# Nanobody variants against a Deinococcus DUF309 domain-containing protein

Target sequence: MQERLKKGILLFNARQYWEAHEAWEELWMQATGDDRKALSVLILFAAAMHKRWVHGSLTHRNFHKAQRHLNEIPCLFEGINLCSLKETVWQALSDPEVTPEIPLD

Starting nanobody (both chains are numbered sequentially): EVQLLESGGGLVQPGGSLRLSCAASGRTVSSLYMAWFRQAPGKERELVSEIDVDGSTSYADSVKGRFTISRDNSKNTLYLQMNSLKPEDTAVYYCNAEPDDDLGFDDYWGQGTLVTVSS

Co-folded model of the target and the binder:
């Protein structure tokens, strides 16, 4: 697993969503095709959580953008199941007791 | 690429009204997620109101029924109409915009306009 991808995962799992997106954006800038869409999904999930719980936004617009990208790519990206993560992020947007976690093996 | 310039702040009596403006350049306001935030001294910045690209809006509970967000495409300007103002509405108000892109965190912010509601 690429080091910047892993760094972003650790930050995301620690609920540091702003920092997670910074790590993933570095990869995103170099990525193309399905890899770029997959990184966009991760960045947009972090943005959705940040906007919801730091800013109090209720539109969930970044989650819906992520879903559009995810519909165009496989669920599995670099060992991450993006489709399972989507379900957990959706739950976490309405339930503060749910914390999304990207497994690391 | 997007520049935001707020105006319309000032001193107002409780119960009064103000209209804040946010002139945008670089992109049309109809292609942006836009929002108003405010920050009172010693407090965290909070979302006041937002308008998505599709025109859907939301409001913080503390301002519902008193504040109205809108935009005017011909003037490329976002507005916040503030009615029935209270001392607790005193804050610096910030215009925020986000393009409909893949990054979600690439926000544009104005410098803010001060609203003071004095009793």
């Amino acid at each position: 697993m690429q080091e910047r991808l892993k760094k972003g995962i650790l930050l995301f799992n620690a609920r540091q969503y702003w920092e997670a997106h910074e790590a993933w954006e570095e990869l995103w800038m170099q990525a193309t095709g399905d890899d770029r869409k997959a990184l966009s999904v991760l960045i947009l999930f972090a943005a959705a959580m940040h906007k919801r719980w730091v800013h109090g936004s209720l539109t969930h617009r970044n989650f819906h953008k992520a879903q559009r990208h995810l519909n165009e790519i496989p669920c599995l990206f670099e060992g991450i199941n993006l489709c399972s993560l989507k379900e957990t992020v959706w739950q976490a947007l309405s339930d503060p007791e749910v914390t999304p976690e990207i497994p690391l093996d | 690429e997007v520049q935001l310039l707020e105006s319309g702040g000032g001193l107002v009596q409780p119960g009064g009204s103000l209209r804040l403006s946010c002139a945008a350049s670089g992109r049309t306001v109809s292609s942006l997620y836009m929002a108003w935030f405010r920050q009172a001294p010693g407090k965290e910045r909070e979302l006041v109101s937002e308008i998505d690209v599709d025109g859907s809006t939301s409001y913080a509970d503390s301002v519902k029924g008193r504040f109205t967000i809108s935009r005017d495409n011909s003037k490329n300007t976002l507005y916040l109409q503030m009615n029935s103002l209270k001392p607790e509405d005193t804050a610096v108000y910030y215009c925020n915009a986000e393009p409909d892109d893949d990054l979600g965190f690439d926000d544009y912010w104005g410098q803010g306009t001060l609203v003071t509601v004095s009793s």

All structures, and all verdicts on whether a mutation strengthens, weakens or maintains binding, are computed rather than measured.

## Asp52 to Tyr

The binder's Asp52, in CDR2, only grazes target Arg61. Tyrosine here is predicted to be advantageous, and this variant replaces the starting design as the incumbent. The ring rests against target His64, which binder Tyr33 now also contacts and hydrogen-bonds. This added surface probably outweighs binder Phe105 losing target Tyr17 and Ala46.

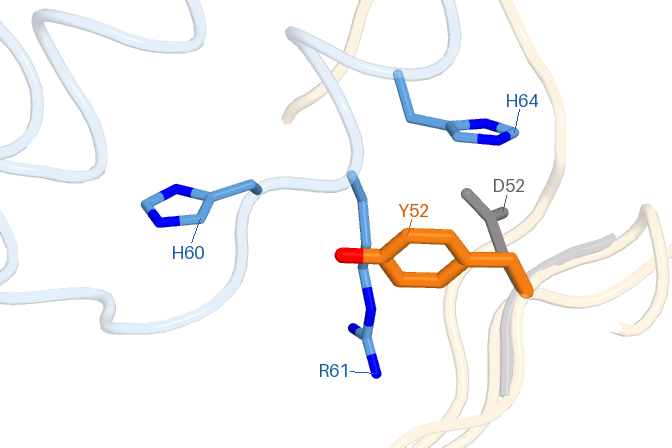
Asp52 to Tyr near target His60, Arg61 and His64, with the old binder overlaid on the new pose (old side chain gray, new orange, target residues blue). Dashes in these pictures mark polar contacts in a single prediction; only those that persist from model to model count as bonds in the text.

## Ser58 to Asn and Asp102 to Ser

Ser58 in CDR2 has no stable contact, while Asp102 in CDR3 lies against target Trp28, Ser40, Leu44 and His69, hydrogen-bonding to Ser40 and His69. The modelled interaction gets much stronger, and both mutations are kept. Asn58 also lacks a stable partner, but Ser102 hydrogen-bonds to target Lys65, and binder Tyr52 to the backbone of target His60 and Arg61. Removing a charge from partly hydrophobic surroundings may help, although neither mutation is tested alone.

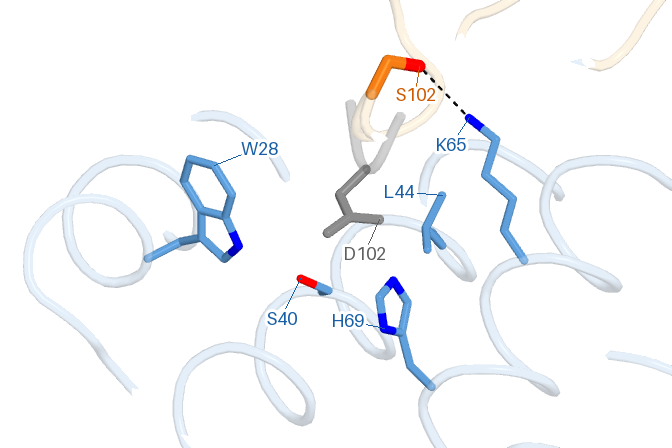
Asp102 to Ser, with target Trp28, Ser40, Leu44, Lys65 and His69.

## Asp54 to Lys and Leu103 to Val

Asp54 in CDR2 hydrogen-bonds to target His64, and Leu103 in CDR3 nestles against target Glu25, Trp28, Ser40 and Ile43. The pair is predicted to be severely damaging, leaving no reliable binding mode. Either the charge reversal or valine's shorter reach could be responsible.

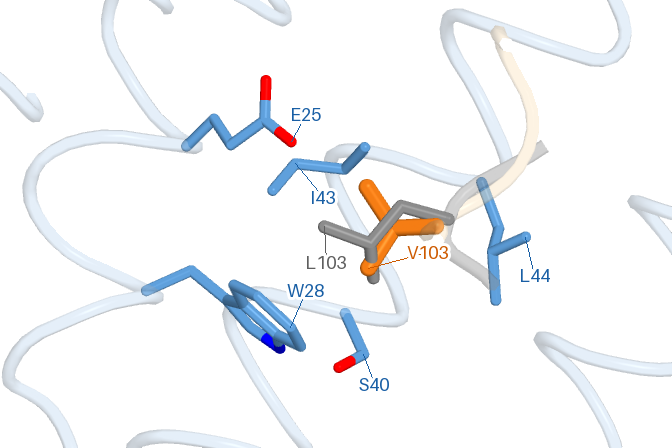
Leu103 to Val, with target Glu25, Trp28, Ser40, Ile43 and Leu44.

## Tyr52 to Asp and Asp100 to Glu

Tyr52 contacts target Arg61 and His64 and bonds to the nearby backbone; Asp100 in CDR3 merely brushes target Lys65 and Arg68. Together the mutations strengthen the modelled interaction and give a new incumbent. Glu100 makes a backbone hydrogen bond with Lys65. Binder Asp52 and Tyr33 settle against target Thr59, with Tyr33 leaving His64, while framework Phe37 reaches target His55 and binder Glu50 bonds to target Ser57. The preferred residue at position 52 thus appears to depend on context.

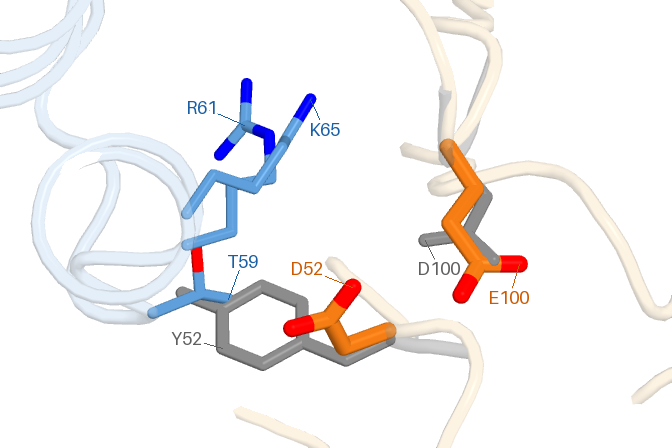
Tyr52 to Asp and Asp100 to Glu near target Thr59, Arg61 and Lys65, with the old binder overlaid on the new pose.

## Tyr33 to Glu

Tyr33, in CDR1, leans on target Thr59 and Arg61. With glutamate, the modelled interaction gets much weaker, and the incumbent stands. Glu33 forms salt bridges with target Arg61 and Lys65, but binder positions 33 and 52 both lose Thr59. Charge pairing apparently cannot replace the fit of tyrosine.

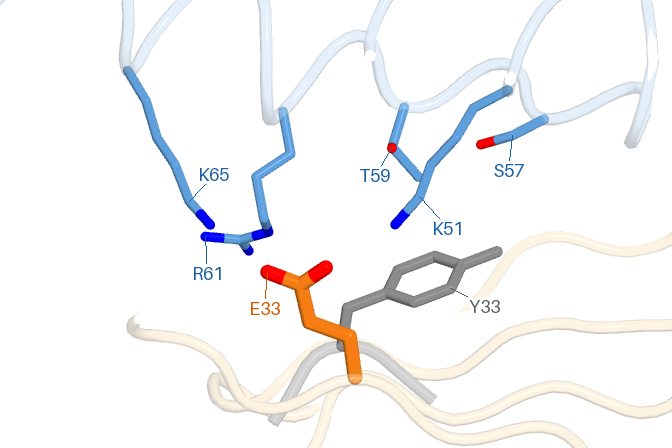
Tyr33 to Glu, with target Thr59, Arg61 and Lys65.

## Tyr33 to Phe

This mutation removes only the hydroxyl from the ring touching target Thr59 and Arg61. It is predicted to be damaging. Phe33 retains Arg61, but both it and binder Asp52 lose Thr59, suggesting that the hydroxyl helps seat this target loop.

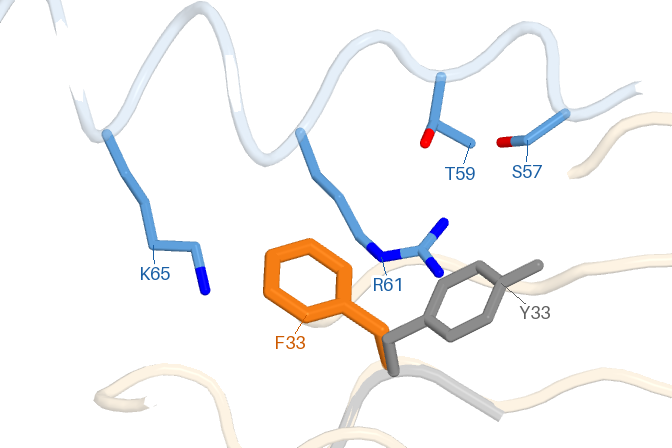
Tyr33 to Phe, with target Ser57, Thr59, Arg61 and Lys65.

## Glu98 to Asn

Glu98 in CDR3 forms salt bridges with target Lys51, Arg61 and Lys65 and a hydrogen bond with target Asn62. Asparagine weakens the modelled interaction. Shorter and neutral, it hardly reaches Lys51, so the basic cluster probably lacks a needed counter-charge.

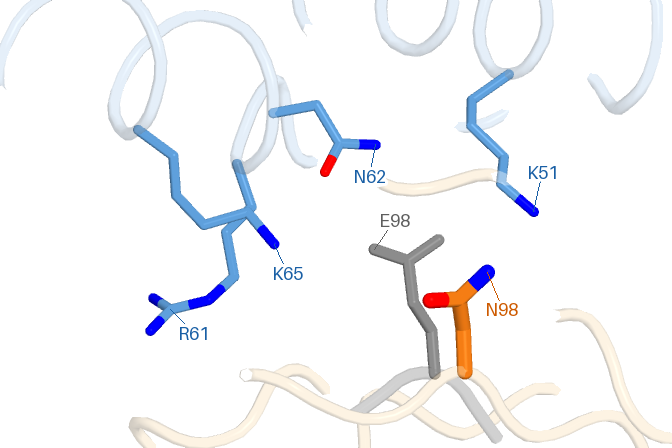
Glu98 to Asn, with target Lys51, Arg61, Asn62 and Lys65.

## Glu50 to Asp and Phe105 to Leu

Glu50 in CDR2 contacts target Ser57 and Thr59, hydrogen-bonding to Ser57 and the Leu58 backbone. Phe105 in CDR3 sits among target Tyr17, Trp18, His21, Ile43, Ala46, Ala47 and His50. The variant is predicted to be highly damaging and yields no dependable complex. Both replacements are smaller, and either may fall short of its partners.

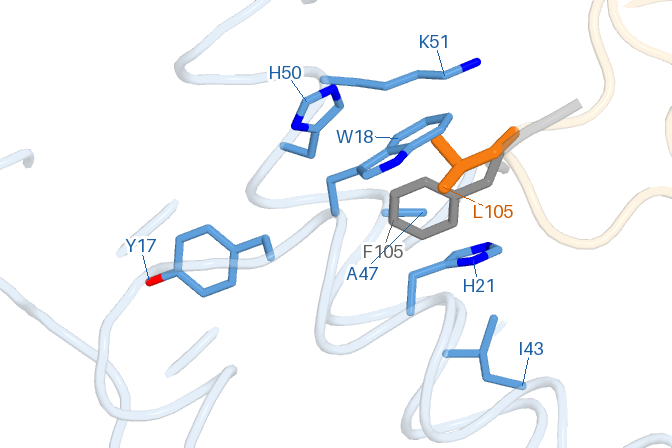
Phe105 to Leu, with target residues including Tyr17, Trp18, His21 and His50.

## Ser102 to Ile and Gly104 to Pro

In CDR3, Ser102 and Gly104 make backbone hydrogen bonds with target Lys65 and Lys51, respectively. The modelled interaction gets far weaker, and its geometry becomes uncertain. Proline's constrained backbone or isoleucine's branching could distort the loop.

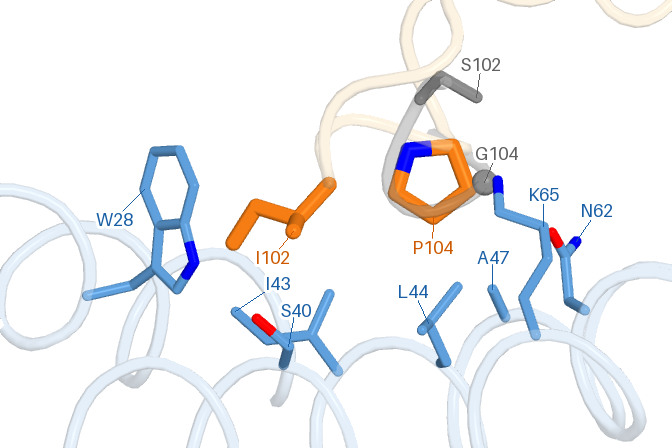
Ser102 to Ile and Gly104 to Pro, with target residues including Trp28, Leu44, Ala47 and Lys65.

## Asn58 to Leu and Glu100 to Gln

In the incumbent, binder Asn58 touches target Leu58, and Glu100 has its backbone bond with target Lys65. These mutations are predicted to be strongly damaging. Gln100 keeps that bond, and the new leucine touches target Leu58 and Thr59, but binder Tyr33 and Asp52 lose Thr59. That displacement, or losing an acid near Lys65, may be the cause.

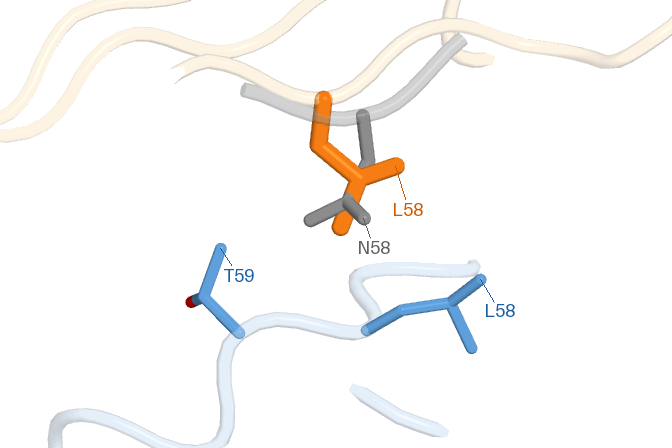
Binder Asn58 to Leu, with target Leu58 and Thr59.

## Asp52 to Glu and Gly104 to Ser

Asp52 abuts target Thr59, and Gly104 bonds through the backbone with target Lys51. Enlarging both greatly weakens the modelled interaction, and no credible arrangement emerges. Crowding at either site is possible.

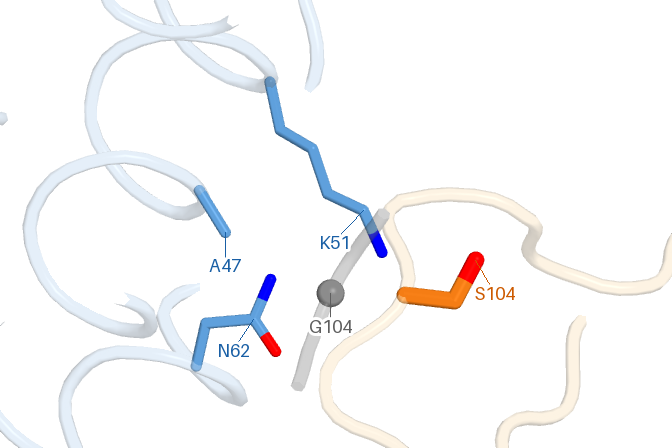
Gly104 to Ser, with target Ala47, Lys51 and Asn62.

## Tyr33 to Asp and Gly104 to Phe

This variant alters the ring against target Thr59 and Arg61 and the glycine bonded to target Lys51. The predicted damage is large, and the binder cannot be placed reliably. Removing tyrosine is already costly on its own, and bulk at position 104 may add to that.

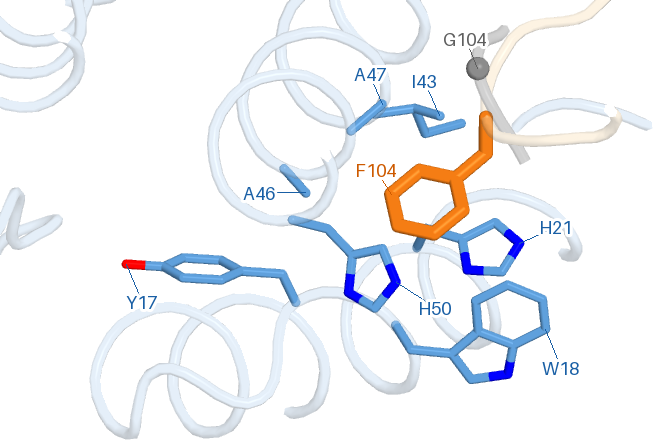
Gly104 to Phe, with target residues including Trp18, His21, Ile43 and Ala47.

## Glu98 to Trp and Leu103 to Asn

Glu98 pairs with the target's basic cluster, while Leu103 lies against target Trp28, Ser40, Ile43 and Leu44. The modelled interaction gets weaker. Trp98 contacts target Lys51 and Arg61 without salt bridges, and Asn103 trades the hydrophobic patch for a backbone hydrogen bond with target Asn62. A new salt bridge from binder Asp52 to Arg61 seems insufficient compensation.

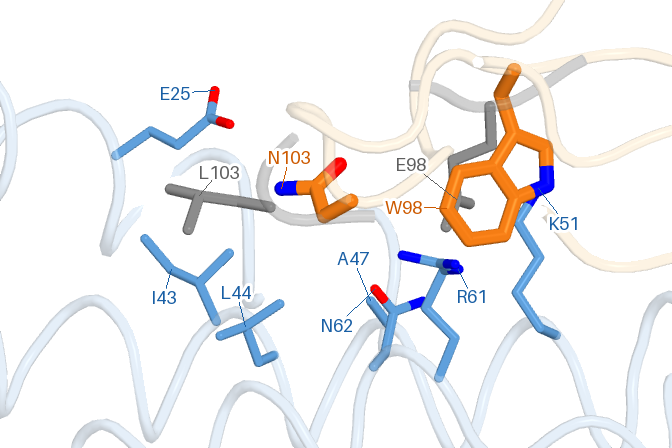
Glu98 to Trp and Leu103 to Asn, with target residues including Ile43, Leu44, Lys51, Arg61 and Asn62.

## Phe105 to Asp

Phe105 occupies the aromatic-rich pocket around target Tyr17, Trp18, His21 and His50. Aspartate is predicted to be damaging. It keeps only His21 from that pocket and approaches target Glu25, probably adding charge repulsion to the loss of hydrophobic contact.

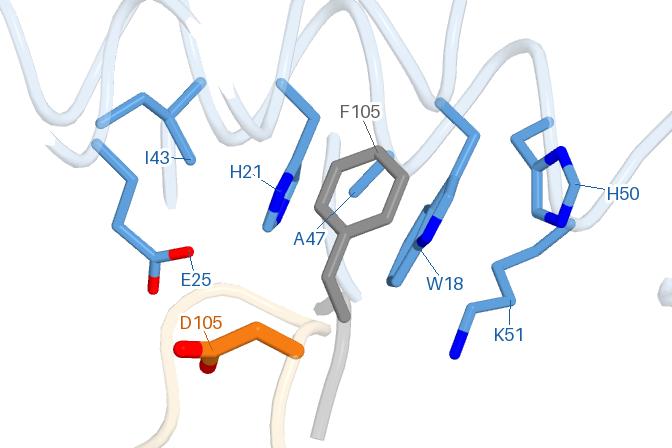
Phe105 to Asp, with target residues including Trp18, His21, Glu25 and His50.

## Asp52 to Thr and Phe105 to Pro

Asp52 touches target Thr59, and Phe105 fills the aromatic pocket. Replacing both makes the modelled interaction much weaker. The binder shifts: Thr52 has no lasting contact, Pro105 touches only target Trp18 and Lys51, and binder Tyr33 moves from Thr59 toward target His64. Loss of the aromatic anchor plausibly contributes.

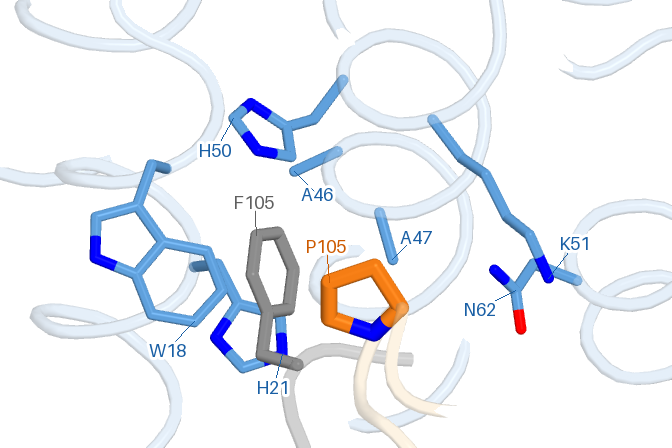
Phe105 to Pro, with target residues including Trp18, His21, His50 and Lys51.

## Leu103 to Ser

Leu103 covers the patch formed by target Trp28, Ser40, Ile43 and Leu44. Serine is predicted to be very damaging. It only skims target Ile43, Leu44 and Ala47, suggesting that this helical surface needs a larger nonpolar partner.

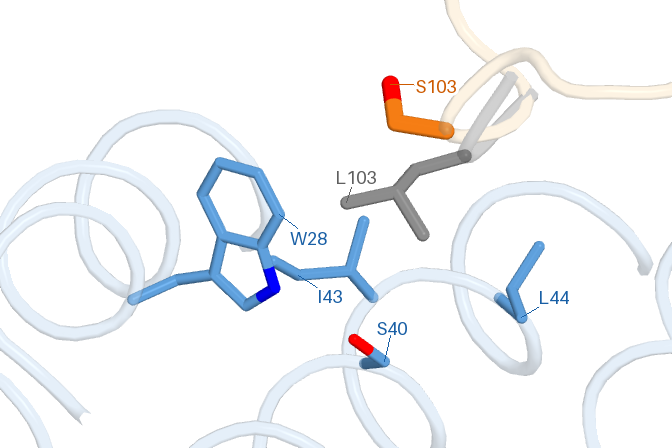
Leu103 to Ser, with target Trp28, Ser40, Ile43 and Leu44.

## Asp52 to Glu and Leu103 to Pro

Asp52 meets target Thr59, and Leu103 meets the patch around target Trp28. The modelled interaction weakens sharply, with no trustworthy placement. Proline probably cannot cover the patch, although Glu52 may share responsibility.

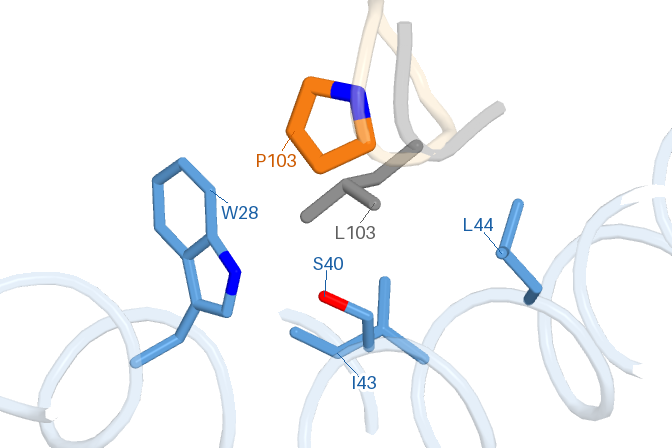
Leu103 to Pro, with target Trp28, Ser40, Ile43 and Leu44.

## Tyr33 to Arg and Gly104 to Trp

Tyr33 rests on target Thr59 and Arg61, and Gly104 has a backbone bond with target Lys51. The combination is predicted to be severely damaging, and the complex is poorly defined. Arg33 could repel Arg61, while tryptophan may not fit in place of glycine.

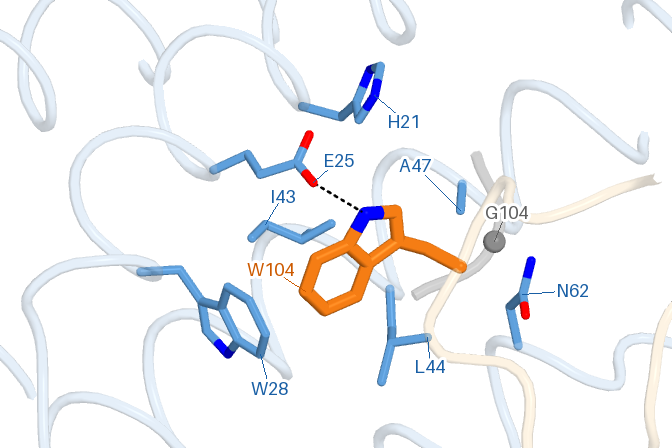
Gly104 to Trp, with target residues including His21, Trp28, Ile43 and Ala47.

## Ser102 to Ile and Asp107 to Trp

Ser102 has a backbone bond with target Lys65, and Asp107 in CDR3 a salt bridge with target Lys51. The modelled interaction gets much weaker. Ile102 keeps the bond, and Trp107 spreads over target Trp18, His50, Lys51 and His55. The added surface apparently fails to offset losing the salt bridge and the contacts of binder Tyr33 and Asp52 with target Thr59.

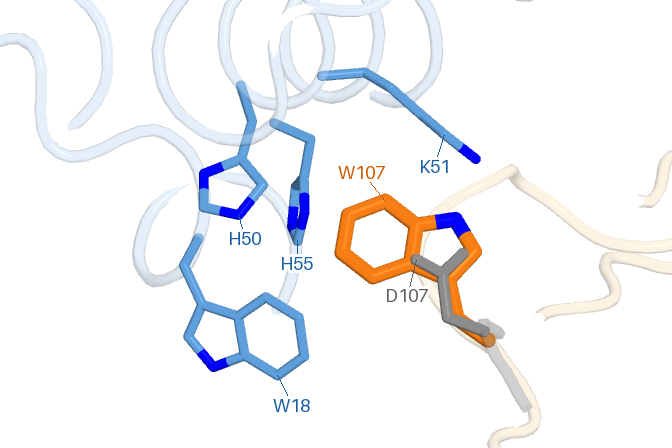
Asp107 to Trp, with target Trp18, His50, Lys51 and His55.

## Final design and the target's preferences

The best design carries Ser58 to Asn, Asp100 to Glu and Asp102 to Ser, with position 52 back at aspartate. Its interface is confidently modelled, and it is predicted to bind much more strongly than the starting nanobody.

Final sequence: EVQLLESGGGLVQPGGSLRLSCAASGRTVSSLYMAWFRQAPGKERELVSEIDVDGSTNYADSVKGRFTISRDNSKNTLYLQMNSLKPEDTAVYYCNAEPEDSLGFDDYWGQGTLVTVSS

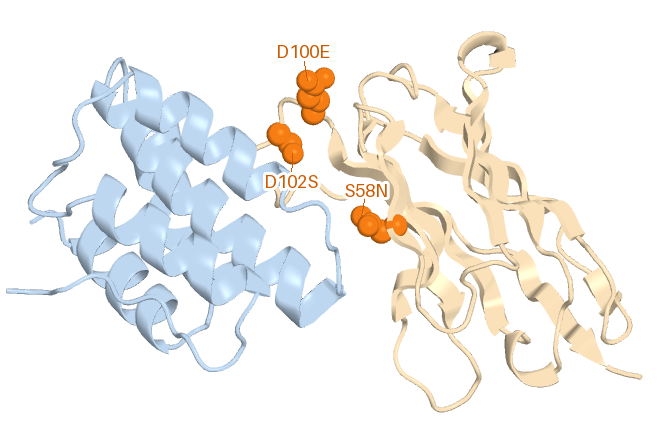
The final complex, with the target pale blue, the binder pale orange and side chains that differ from the start as orange spheres.

The predictions favor a CDR3 that presents leucine at 103 to the target's Trp28, Ile43 and Leu44 patch, and phenylalanine at 105 to the pocket around Trp18, His21 and His50. They also favor glutamate at 98, facing target Lys51, Arg61 and Lys65, and tyrosine at 33, against target Thr59 and Arg61.

Other preferences rest on combined mutations and are less certain. These are Glu50, Asp52 and Asn58 along the target loop from Ser57 to Thr59, Glu100 and a small Ser102 beside target Lys65, and Gly104 and Asp107 beside target Lys51.

The predictions disfavor small or polar residues at 103 and 105, removing the charge at 98, replacing Tyr33 and, tentatively, adding any side chain at 104. New salt bridges or aromatic contacts are not expected to help when they come at the expense of the fit around target Thr59.